# Questions at an acidic loop: a nanobody against alginate lyase

An aspartate stands out on this target: an acidic residue in an exposed loop, followed closely by two aromatic residues. The target is an alginate lyase from Flavobacteriaceae, possibly one domain of it, and the binder is a nanobody.

Target sequence: MSNHFGLTVSNSEINDFNYVLKAYKESFAERVTFENTSISDCENGIELSEEKNDKGDYNTEYLTINNCNFNNVKENVMDYYRGGYDESTIGGNLLVTNSTFTNCGEKEKNKRLLNHNGIINVNIVKNTF

Starting nanobody sequence: EVQLVESGGGLVQPGGSLRLSCAASGRTLSDYIMAWFRQAPGQEREFVAGISSNGGRILYADSVRGRFTNSRDNSKNTLYLQMNSLRAEDTAVYYCAALDASRKIFSVGVSAYDYWGQGTLVTVSS

Modelled complex:
């Protein structure tokens, strides 16, 4: 069985969430796109990390953030993990472009704003941090 | 705690429309982020549409965006899914689901949702 659907968040203003979008262990959207969207005053942004410390499962193959503004996302703006501990699902594509990140990550001592692990194609370009 | 009952399913021709209702009891819908999922024979449940507790955020799967409209009427404690331009691939059992809004999580994953209705069957066939 395969998950072929996509999910697009566009032209939106999102605030006051603990997780703006959070995946769970079962099948999730193959393609996730955020575009032209403002995200503010949240604890975490996009959490696609169900394979962390677990056997690899299929998860989002394409994650795109384009022309978005993240302001005051206190912990992880993103956590995108593929491969599992057995490396069975290493892969995926991350594109983050034309986006602004302001006052993010203040609660996370050792975190990276755009945390990604096990992702083969990564393009983080034309952003303001 | 909250009980959810879907209605409005039925047989419709391609290109037709249906409106599904999800009536809530026991608790007010304003306490929940609500979603519609669907399940075709032999497939897992898939996300269709979600709506925040105040109705200010509405999220659609790409396959239904532009054709389906998710809305809520908190005075009637009811969630609606208006389905237009129906296609054969929309044939499925449709479920409404609830996630306690105090968790402040938006998810398209089945296991995020704590309360589920029994489902209503939509068949799109010529």

Numbering is sequential along each chain. The aspartate is the target's Asp16, and the aromatics are Phe17 and Tyr19. In the starting model, the binder's CDR3 lies along this loop, with Lys104 forming a salt bridge to Asp16, while CDR2 meets the strand residues Leu7, Val9 and Ile14. All structures and binding outcomes here are computed, not measured.

## 1. Tyrosine at position 105

Problem: The mutation is I105Y, in CDR3. Ile105 packs against the target's Tyr19 and Lys22. The reference is the starting design. Is binding to the target preserved in the variant?

Solution: No, predicted binding is greatly reduced. The model finds no reliable placement, so no new contacts can be read. Tyrosine is larger and more polar than isoleucine, which may suit this setting poorly. The reference stays.

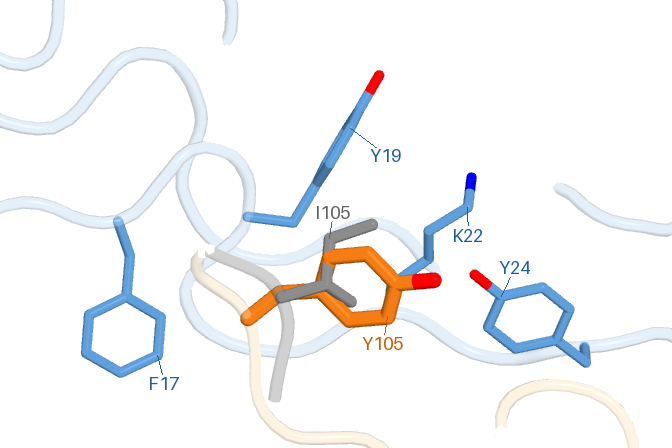
I105Y laid onto the earlier design's pose, with the old side chain gray, the new one orange and target residues Phe17, Tyr19, Lys22 and Tyr24 blue. In every panel, a dashed line is a polar contact in that particular model; the text counts only contacts that most of the models share.

## 2. Lysine at position 103

Problem: The mutation is R103K, in CDR3. Arg103 hydrogen-bonds to Asn18 through its backbone and to Tyr24 of the target. Tell me if the change compromises binding.

Solution: It doesn't; predicted binding is better. Lys103 keeps the backbone bond to Asn18 but loses the one to Tyr24, while the binder's Arg65 gains a hydrogen bond to Ser10. The contacts don't clearly explain the gain. R103K is carried forward.

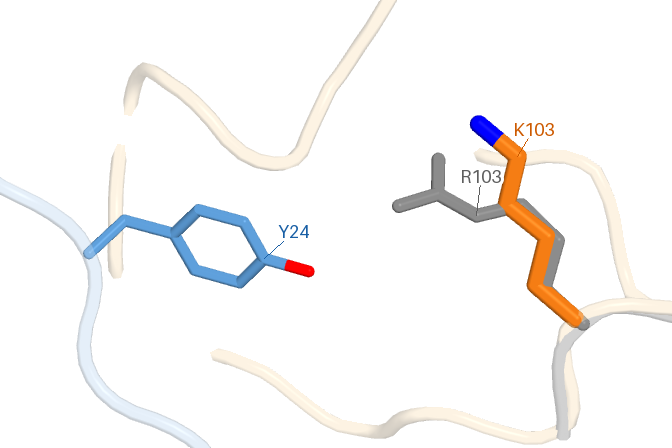
R103K beside target residue Tyr24.

## 3. Phenylalanine at 105, glutamate at 110

Problem: The mutations are I105F and V110E, both in CDR3. Ile105 packs against Tyr19 and Lys22; Val110 has no steady target contact. Evaluate how the pair affects the binder compared with the reference.

Solution: It probably underperforms the reference, by a plain predicted margin. Phe105 contacts Tyr19 and Tyr24 but gives up Lys22. Glu110 sits near the target's Glu26, where like charges may repel. Arg65 loses Ser10, and Phe106 loses its backbone bond with Tyr19. The two mutations' effects can't be separated, and neither is kept.

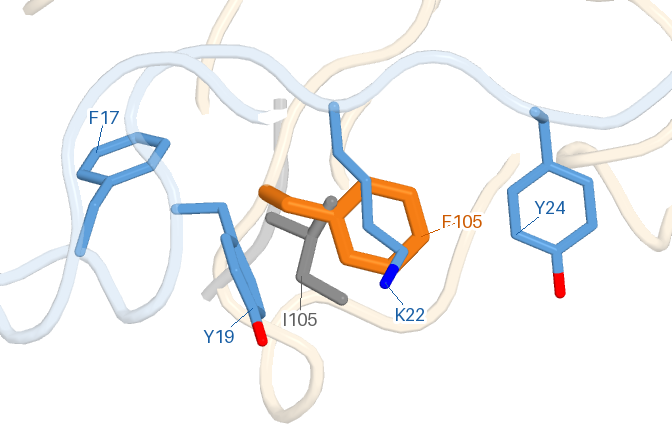
I105F with target residues Phe17, Tyr19, Lys22 and Tyr24.

## 4. Tyrosine at 105, now beside Lys103

Problem: I105Y returns, this time in the reference carrying Lys103. Ile105 again packs against Tyr19 and Lys22. Estimate whether the mutation improves, impairs or maintains binding.

Solution: It likely impairs binding, and the predicted drop is large. Once more the model offers no dependable pose. Changing the neighbor from arginine to lysine doesn't make room for tyrosine's extra bulk, if bulk is indeed the problem. The reference is unchanged.

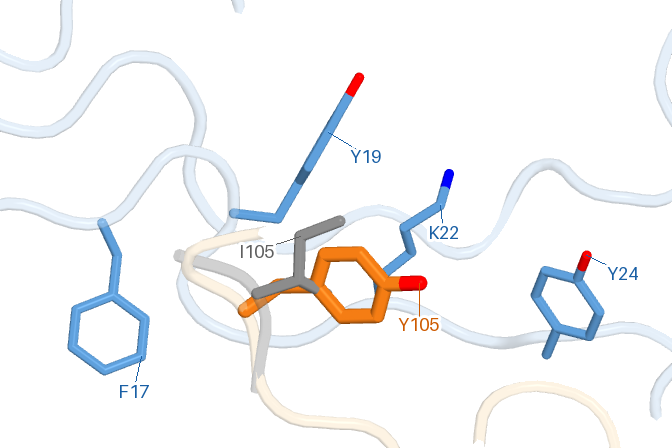
I105Y in the Lys103 design, with target residues Phe17, Tyr19, Lys22 and Tyr24.

## 5. Glutamate at position 106

Problem: The mutation is F106E, in CDR3. Phe106 packs against the target's Phe17, and its backbone pairs with Tyr19 and Lys22. Is the change harmful or helpful?

Solution: Harmful, apparently, with a large predicted loss. No trustworthy pose emerges. A charged side chain is probably a poor substitute for an aromatic ring against Phe17. The reference keeps Phe106.

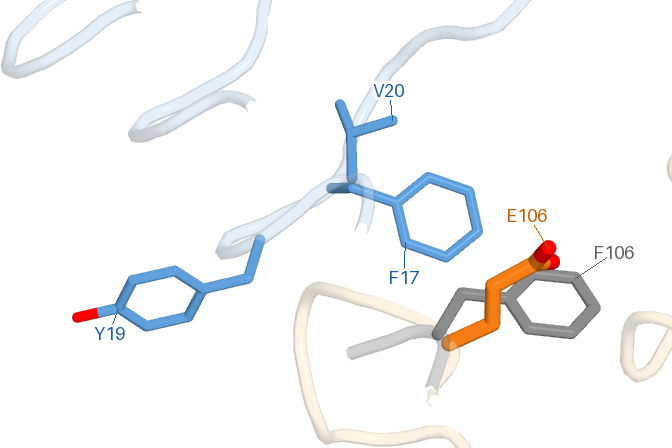
F106E laid onto the earlier design's pose, with target residues Phe17, Tyr19 and Val20.

## 6. Tyrosine at 108, lysine at 111

Problem: The mutations are V108Y and S111K, late in CDR3. Val108 packs against the target's Phe5 and Leu7; the Ser111 side chain hydrogen-bonds to the backbone of Lys25. Is binding preserved in the double variant?

Solution: No, it's sharply reduced in the prediction, again without a clear pose. Lys111 may bring unwelcome positive charge near the target's Lys25, but the trial doesn't separate this from the effect of Tyr108. Both mutations are dropped.

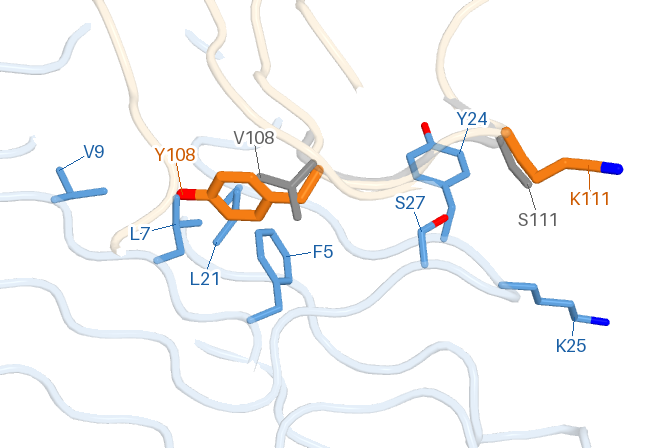
V108Y and S111K laid onto the earlier design's pose, with target residues Phe5, Leu7, Val9, Leu21, Tyr24, Lys25 and Ser27.

## 7. Methionine at 57, arginine at 103, tyrosine at 105

Problem: The mutations are R57M in CDR2, with K103R and I105Y in CDR3. Arg57 hydrogen-bonds to Ser12 and packs against Ile14; Lys103 bonds to Asn18 through its backbone; Ile105 packs against Tyr19 and Lys22. Tell me if the trio compromises binding.

Solution: It doesn't; predicted binding is better. Met57 packs against Val9, Ile14 and Val20. Arg103 only grazes Asn18, and Tyr105 keeps Tyr19 but not Lys22. Elsewhere, Ile33 reaches Phe17, while Lys104 loses its packing on Asp16. This design differs from the one in trial 1 only by Met57, so methionine appears to make Tyr105 tolerable, perhaps because its nonpolar chain suits this hydrophobic patch. All three mutations are carried forward.

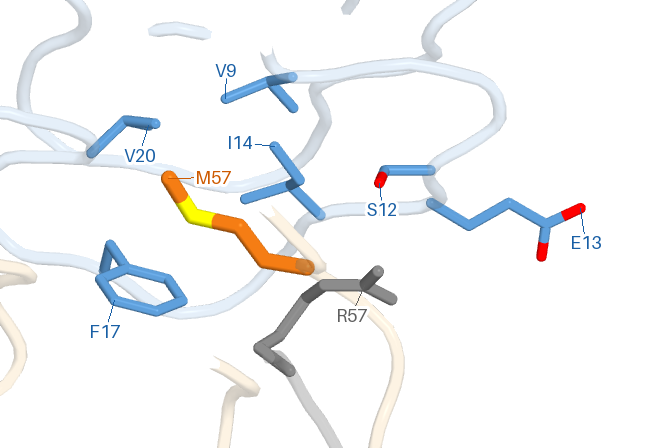
R57M with target residues Val9, Ser12, Glu13, Ile14, Phe17 and Val20.

## 8. Arginine at 33, asparagine at 104

Problem: The mutations are I33R in CDR1 and K104N in CDR3. Ile33 packs against Phe17. Lys104 forms a salt bridge with Asp16, packs against Phe17 and Asn18, and pairs through its backbone with Asn18 and Tyr19. Evaluate how the pair affects the binder compared with the reference.

Solution: It probably underperforms the reference by a wide predicted margin. Arg33 still meets Phe17. Asn104 keeps Phe17 and Asn18 but loses the salt bridge and the backbone pairing, and Tyr105 loses Tyr19. The missing positive charge opposite Asp16 is a plausible cause, though Arg33 may contribute. Neither mutation is kept.

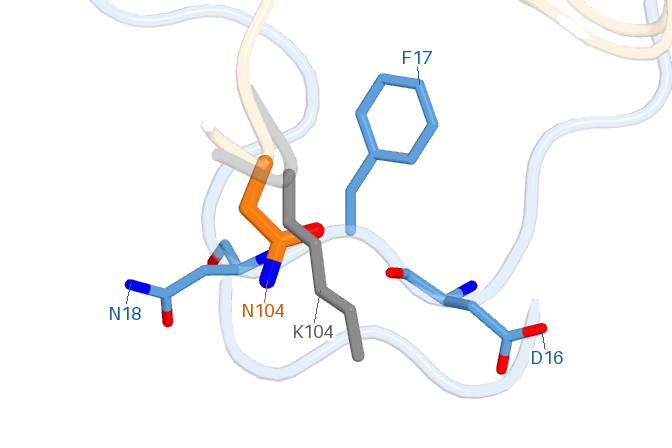
K104N with target residues Asp16, Phe17 and Asn18.

## 9. Threonine at 58, valine at 105

Problem: The mutations are I58T in CDR2 and Y105V in CDR3. Ile58 bonds to Ser12 through its backbone; Tyr105 packs against Tyr19. Estimate whether the pair improves, impairs or maintains binding.

Solution: It likely improves binding, by a plain predicted step. Thr58 keeps the backbone bond. Val105 packs against both Tyr19 and Lys22, and Arg103, Lys104 and Ser107 regain contacts with Asn18, Asp16 and Tyr24. Ile33 loses Phe17. A smaller nonpolar side chain at 105 may fit better, but the share owed to Thr58 is unknown. Both mutations are carried forward.

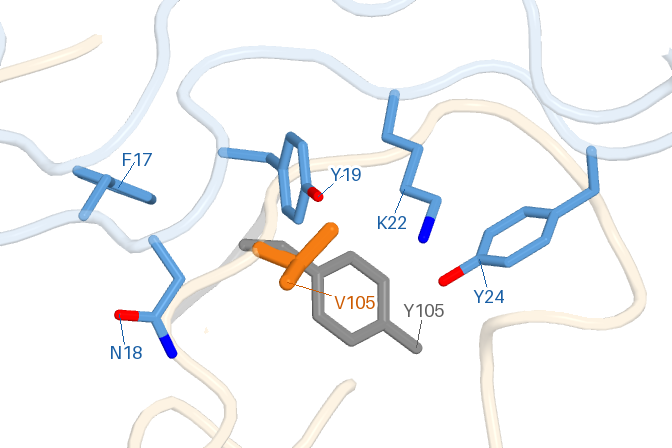
Y105V with target residues Phe17, Asn18, Tyr19, Lys22 and Tyr24.

## 10. Phenylalanine at 108, arginine at 109, histidine at 111

Problem: The mutations are V108F, G109R and S111H, all in CDR3. Val108 packs against Leu7 and Phe28, Gly109 lies at the edge of contact with Glu26, and Ser111 hydrogen-bonds to Glu26, in part through its backbone. Is the trio harmful or helpful?

Solution: Neither, apparently; predicted binding is about the same. Phe108 spreads over Leu7, Leu21, Ala23, Ser27, Phe28 and Ala29, and Arg109 packs against Tyr24, but His111 has no steady contact. The larger hydrophobic surface may offset the lost bonds to Glu26. The reference stays.

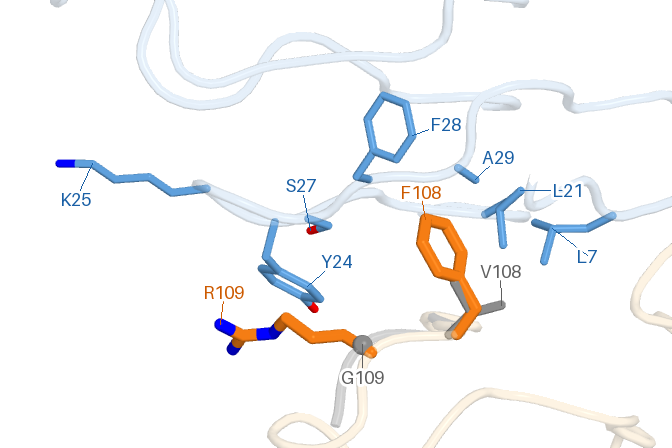
V108F and G109R with target residues Leu7, Leu21, Tyr24, Lys25, Ser27, Phe28 and Ala29.

## 11. Isoleucine at 56, tyrosine at 58, methionine at 104

Problem: The mutations are G56I and T58Y in CDR2, and K104M in CDR3. Gly56 bonds through its backbone to Ser12 and Glu13, and Thr58 does so to Ser12. Lys104 holds the Asp16 salt bridge, packs along Asp16, Phe17 and Asn18, and pairs through its backbone with Asn18 and Tyr19. Is binding preserved in the triple variant?

Solution: No, it's greatly reduced in the prediction, and the binder shifts on the target. Ile56 packs against Ser12 and Ile14, Tyr58 pairs with Thr8, and Met104 keeps Phe17 but has no charge to offer Asp16. Met57 loses Ile14 and Val20. The lost salt bridge may matter, but three changes arrive together. None is kept.

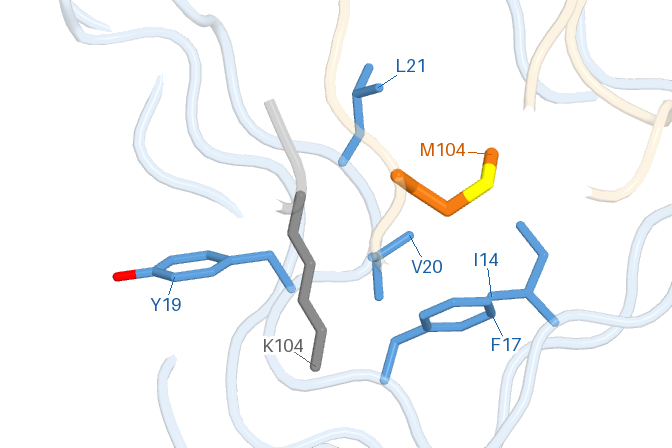
K104M, with the old binder laid onto the new pose and target residues Ile14, Phe17, Tyr19, Val20 and Leu21.

## 12. Tyrosine at 52, alanine at 58, asparagine at 106

Problem: The mutations are S52Y and T58A in CDR2, and F106N in CDR3. Ser52 is only marginally near Phe17, Thr58 bonds to Ser12 through its backbone, and Phe106 packs against Phe17 while pairing with Tyr19 and Lys22. Tell me if the trio compromises binding.

Solution: Yes, predicted binding is plainly compromised. Tyr52 packs against Phe17, and Asn106 retains its predecessor's contacts, but Ala58 has no steady one. Gly56 loses Glu13, Met57 loses Val20 and Leu59 loses Val9. The weakened CDR2 contacts may explain the drop, though no single mutation can be blamed. The reference stays.

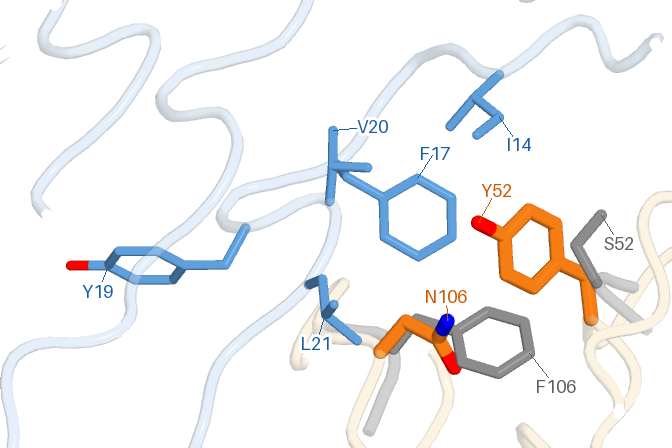
F106N and S52Y with target residues Ile14, Phe17, Tyr19, Val20 and Leu21.

## 13. Histidine at 58, glycine at 104

Problem: The mutations are T58H in CDR2 and K104G in CDR3. Thr58 bonds to Ser12 through its backbone; Lys104 makes the salt bridge to Asp16, along with its packing and backbone pairing on the loop. Evaluate how the pair affects the binder compared with the reference.

Solution: It probably underperforms the reference, with a large predicted loss and no reliable pose. Glycine has no side chain to answer Asp16's charge, a likely part of the problem, but His58 is not ruled out. Both mutations are dropped.

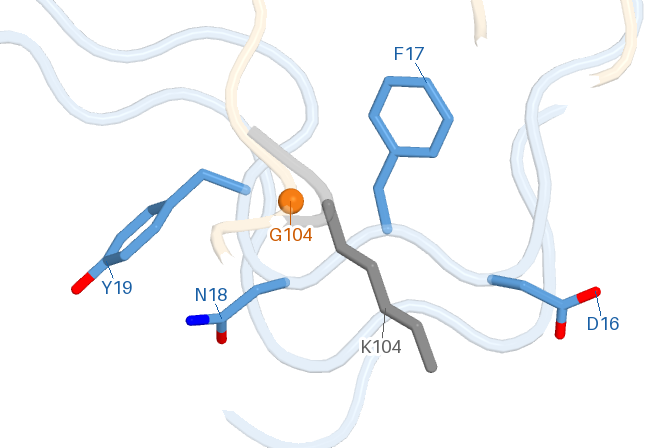
K104G with target residues Asp16, Phe17, Asn18 and Tyr19.

## 14. Serine at 54, asparagine at 59

Problem: The mutations are N54S and L59N, in CDR2. Asn54 has a marginal contact with Asn15; Leu59 packs against Leu7 and Val9. Estimate whether the pair improves, impairs or maintains binding.

Solution: It likely maintains binding, at about the reference's predicted level. Ser54 has no steady contact, but Asn59 still packs against Leu7 and Val9, which may be why the swap is tolerated despite its polarity. Phe106 trades Phe17 for Leu21. The reference is not replaced.

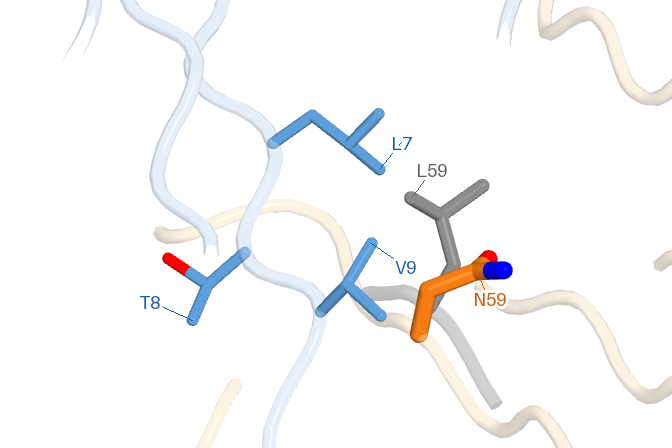
L59N with target residues Leu7, Thr8 and Val9.

## 15. Arginine at position 56

Problem: The mutation is G56R, in CDR2. Gly56 bonds through its backbone to Ser12 and Glu13. Is the change harmful or helpful?

Solution: Neither, apparently; predicted binding is about the same. Arg56 keeps the backbone pairing with Glu13 and packs against it, but loses the bond to Ser12. Attraction between opposite charges may compensate. The reference keeps Gly56.

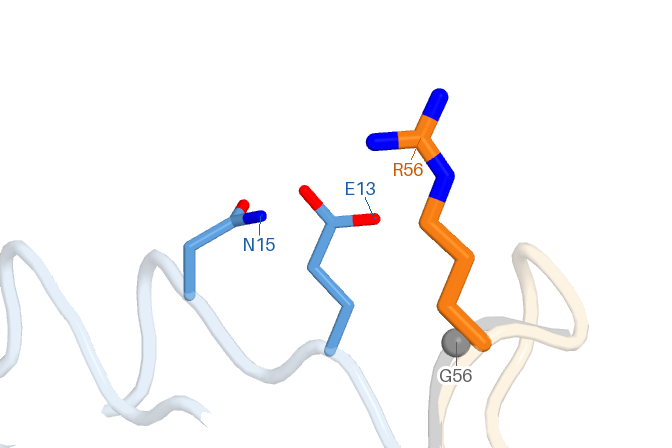
G56R with target residues Glu13 and Asn15.

## 16. Arginine at position 33

Problem: The mutation is I33R, in CDR1, now tested without a change at 104. Ile33 lies at the fringe of contact with Phe17. Is binding preserved in the variant?

Solution: No, it's plainly reduced in the prediction. Arg33 packs against Phe17, yet Arg103 loses its bond to Asn18, Lys104 its packing on Asp16, and Ser111 a bond to Glu26. Those losses in CDR3 probably outweigh the local gain. The reference stands.

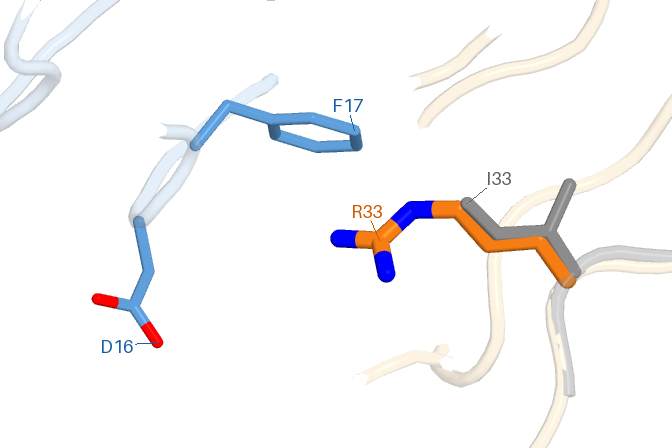
I33R with target residues Asp16 and Phe17.

## What this target wants from a binder

The overall best is the design from trial 9. It differs from the start by R57M, I58T and I105V, and its predicted binding is far better.

Final nanobody sequence: EVQLVESGGGLVQPGGSLRLSCAASGRTLSDYIMAWFRQAPGQEREFVAGISSNGGMTLYADSVRGRFTNSRDNSKNTLYLQMNSLRAEDTAVYYCAALDASRKVFSVGVSAYDYWGQGTLVTVSS

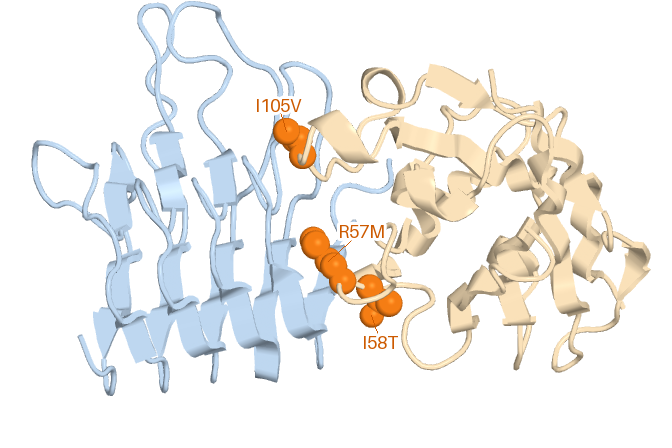
The whole final complex, with the target pale blue, the binder pale orange and the side chains that differ from the start shown as orange spheres.

The predictions favor a positively charged lysine at 104, facing Asp16. Asparagine, methionine and glycine there all accompany large losses, although always alongside other mutations. Position 106 favors an aromatic side chain against Phe17: glutamate alone is strongly unfavorable, while asparagine appears only within a weaker trio.

Position 105 seems to want a compact nonpolar side chain between Tyr19 and Lys22. Valine is in the best design; tyrosine fails twice beside Arg57 but is tolerated beside Met57. At 57, methionine suits the patch formed by Val9, Ile14 and Val20. Threonine at 58 keeps a backbone bond to Ser12, though its own contribution is never isolated.

Some positions are forgiving: 56 accepts arginine, 59 accepts asparagine alongside N54S, and 108 accepts phenylalanine within its trio. The predictions advise against arginine at 33 and, more tentatively, against added negative charge near Glu26. Asp62 and Arg65, which contact the strand around Gly6 to Thr8, are never mutated, so keeping them is the cautious choice.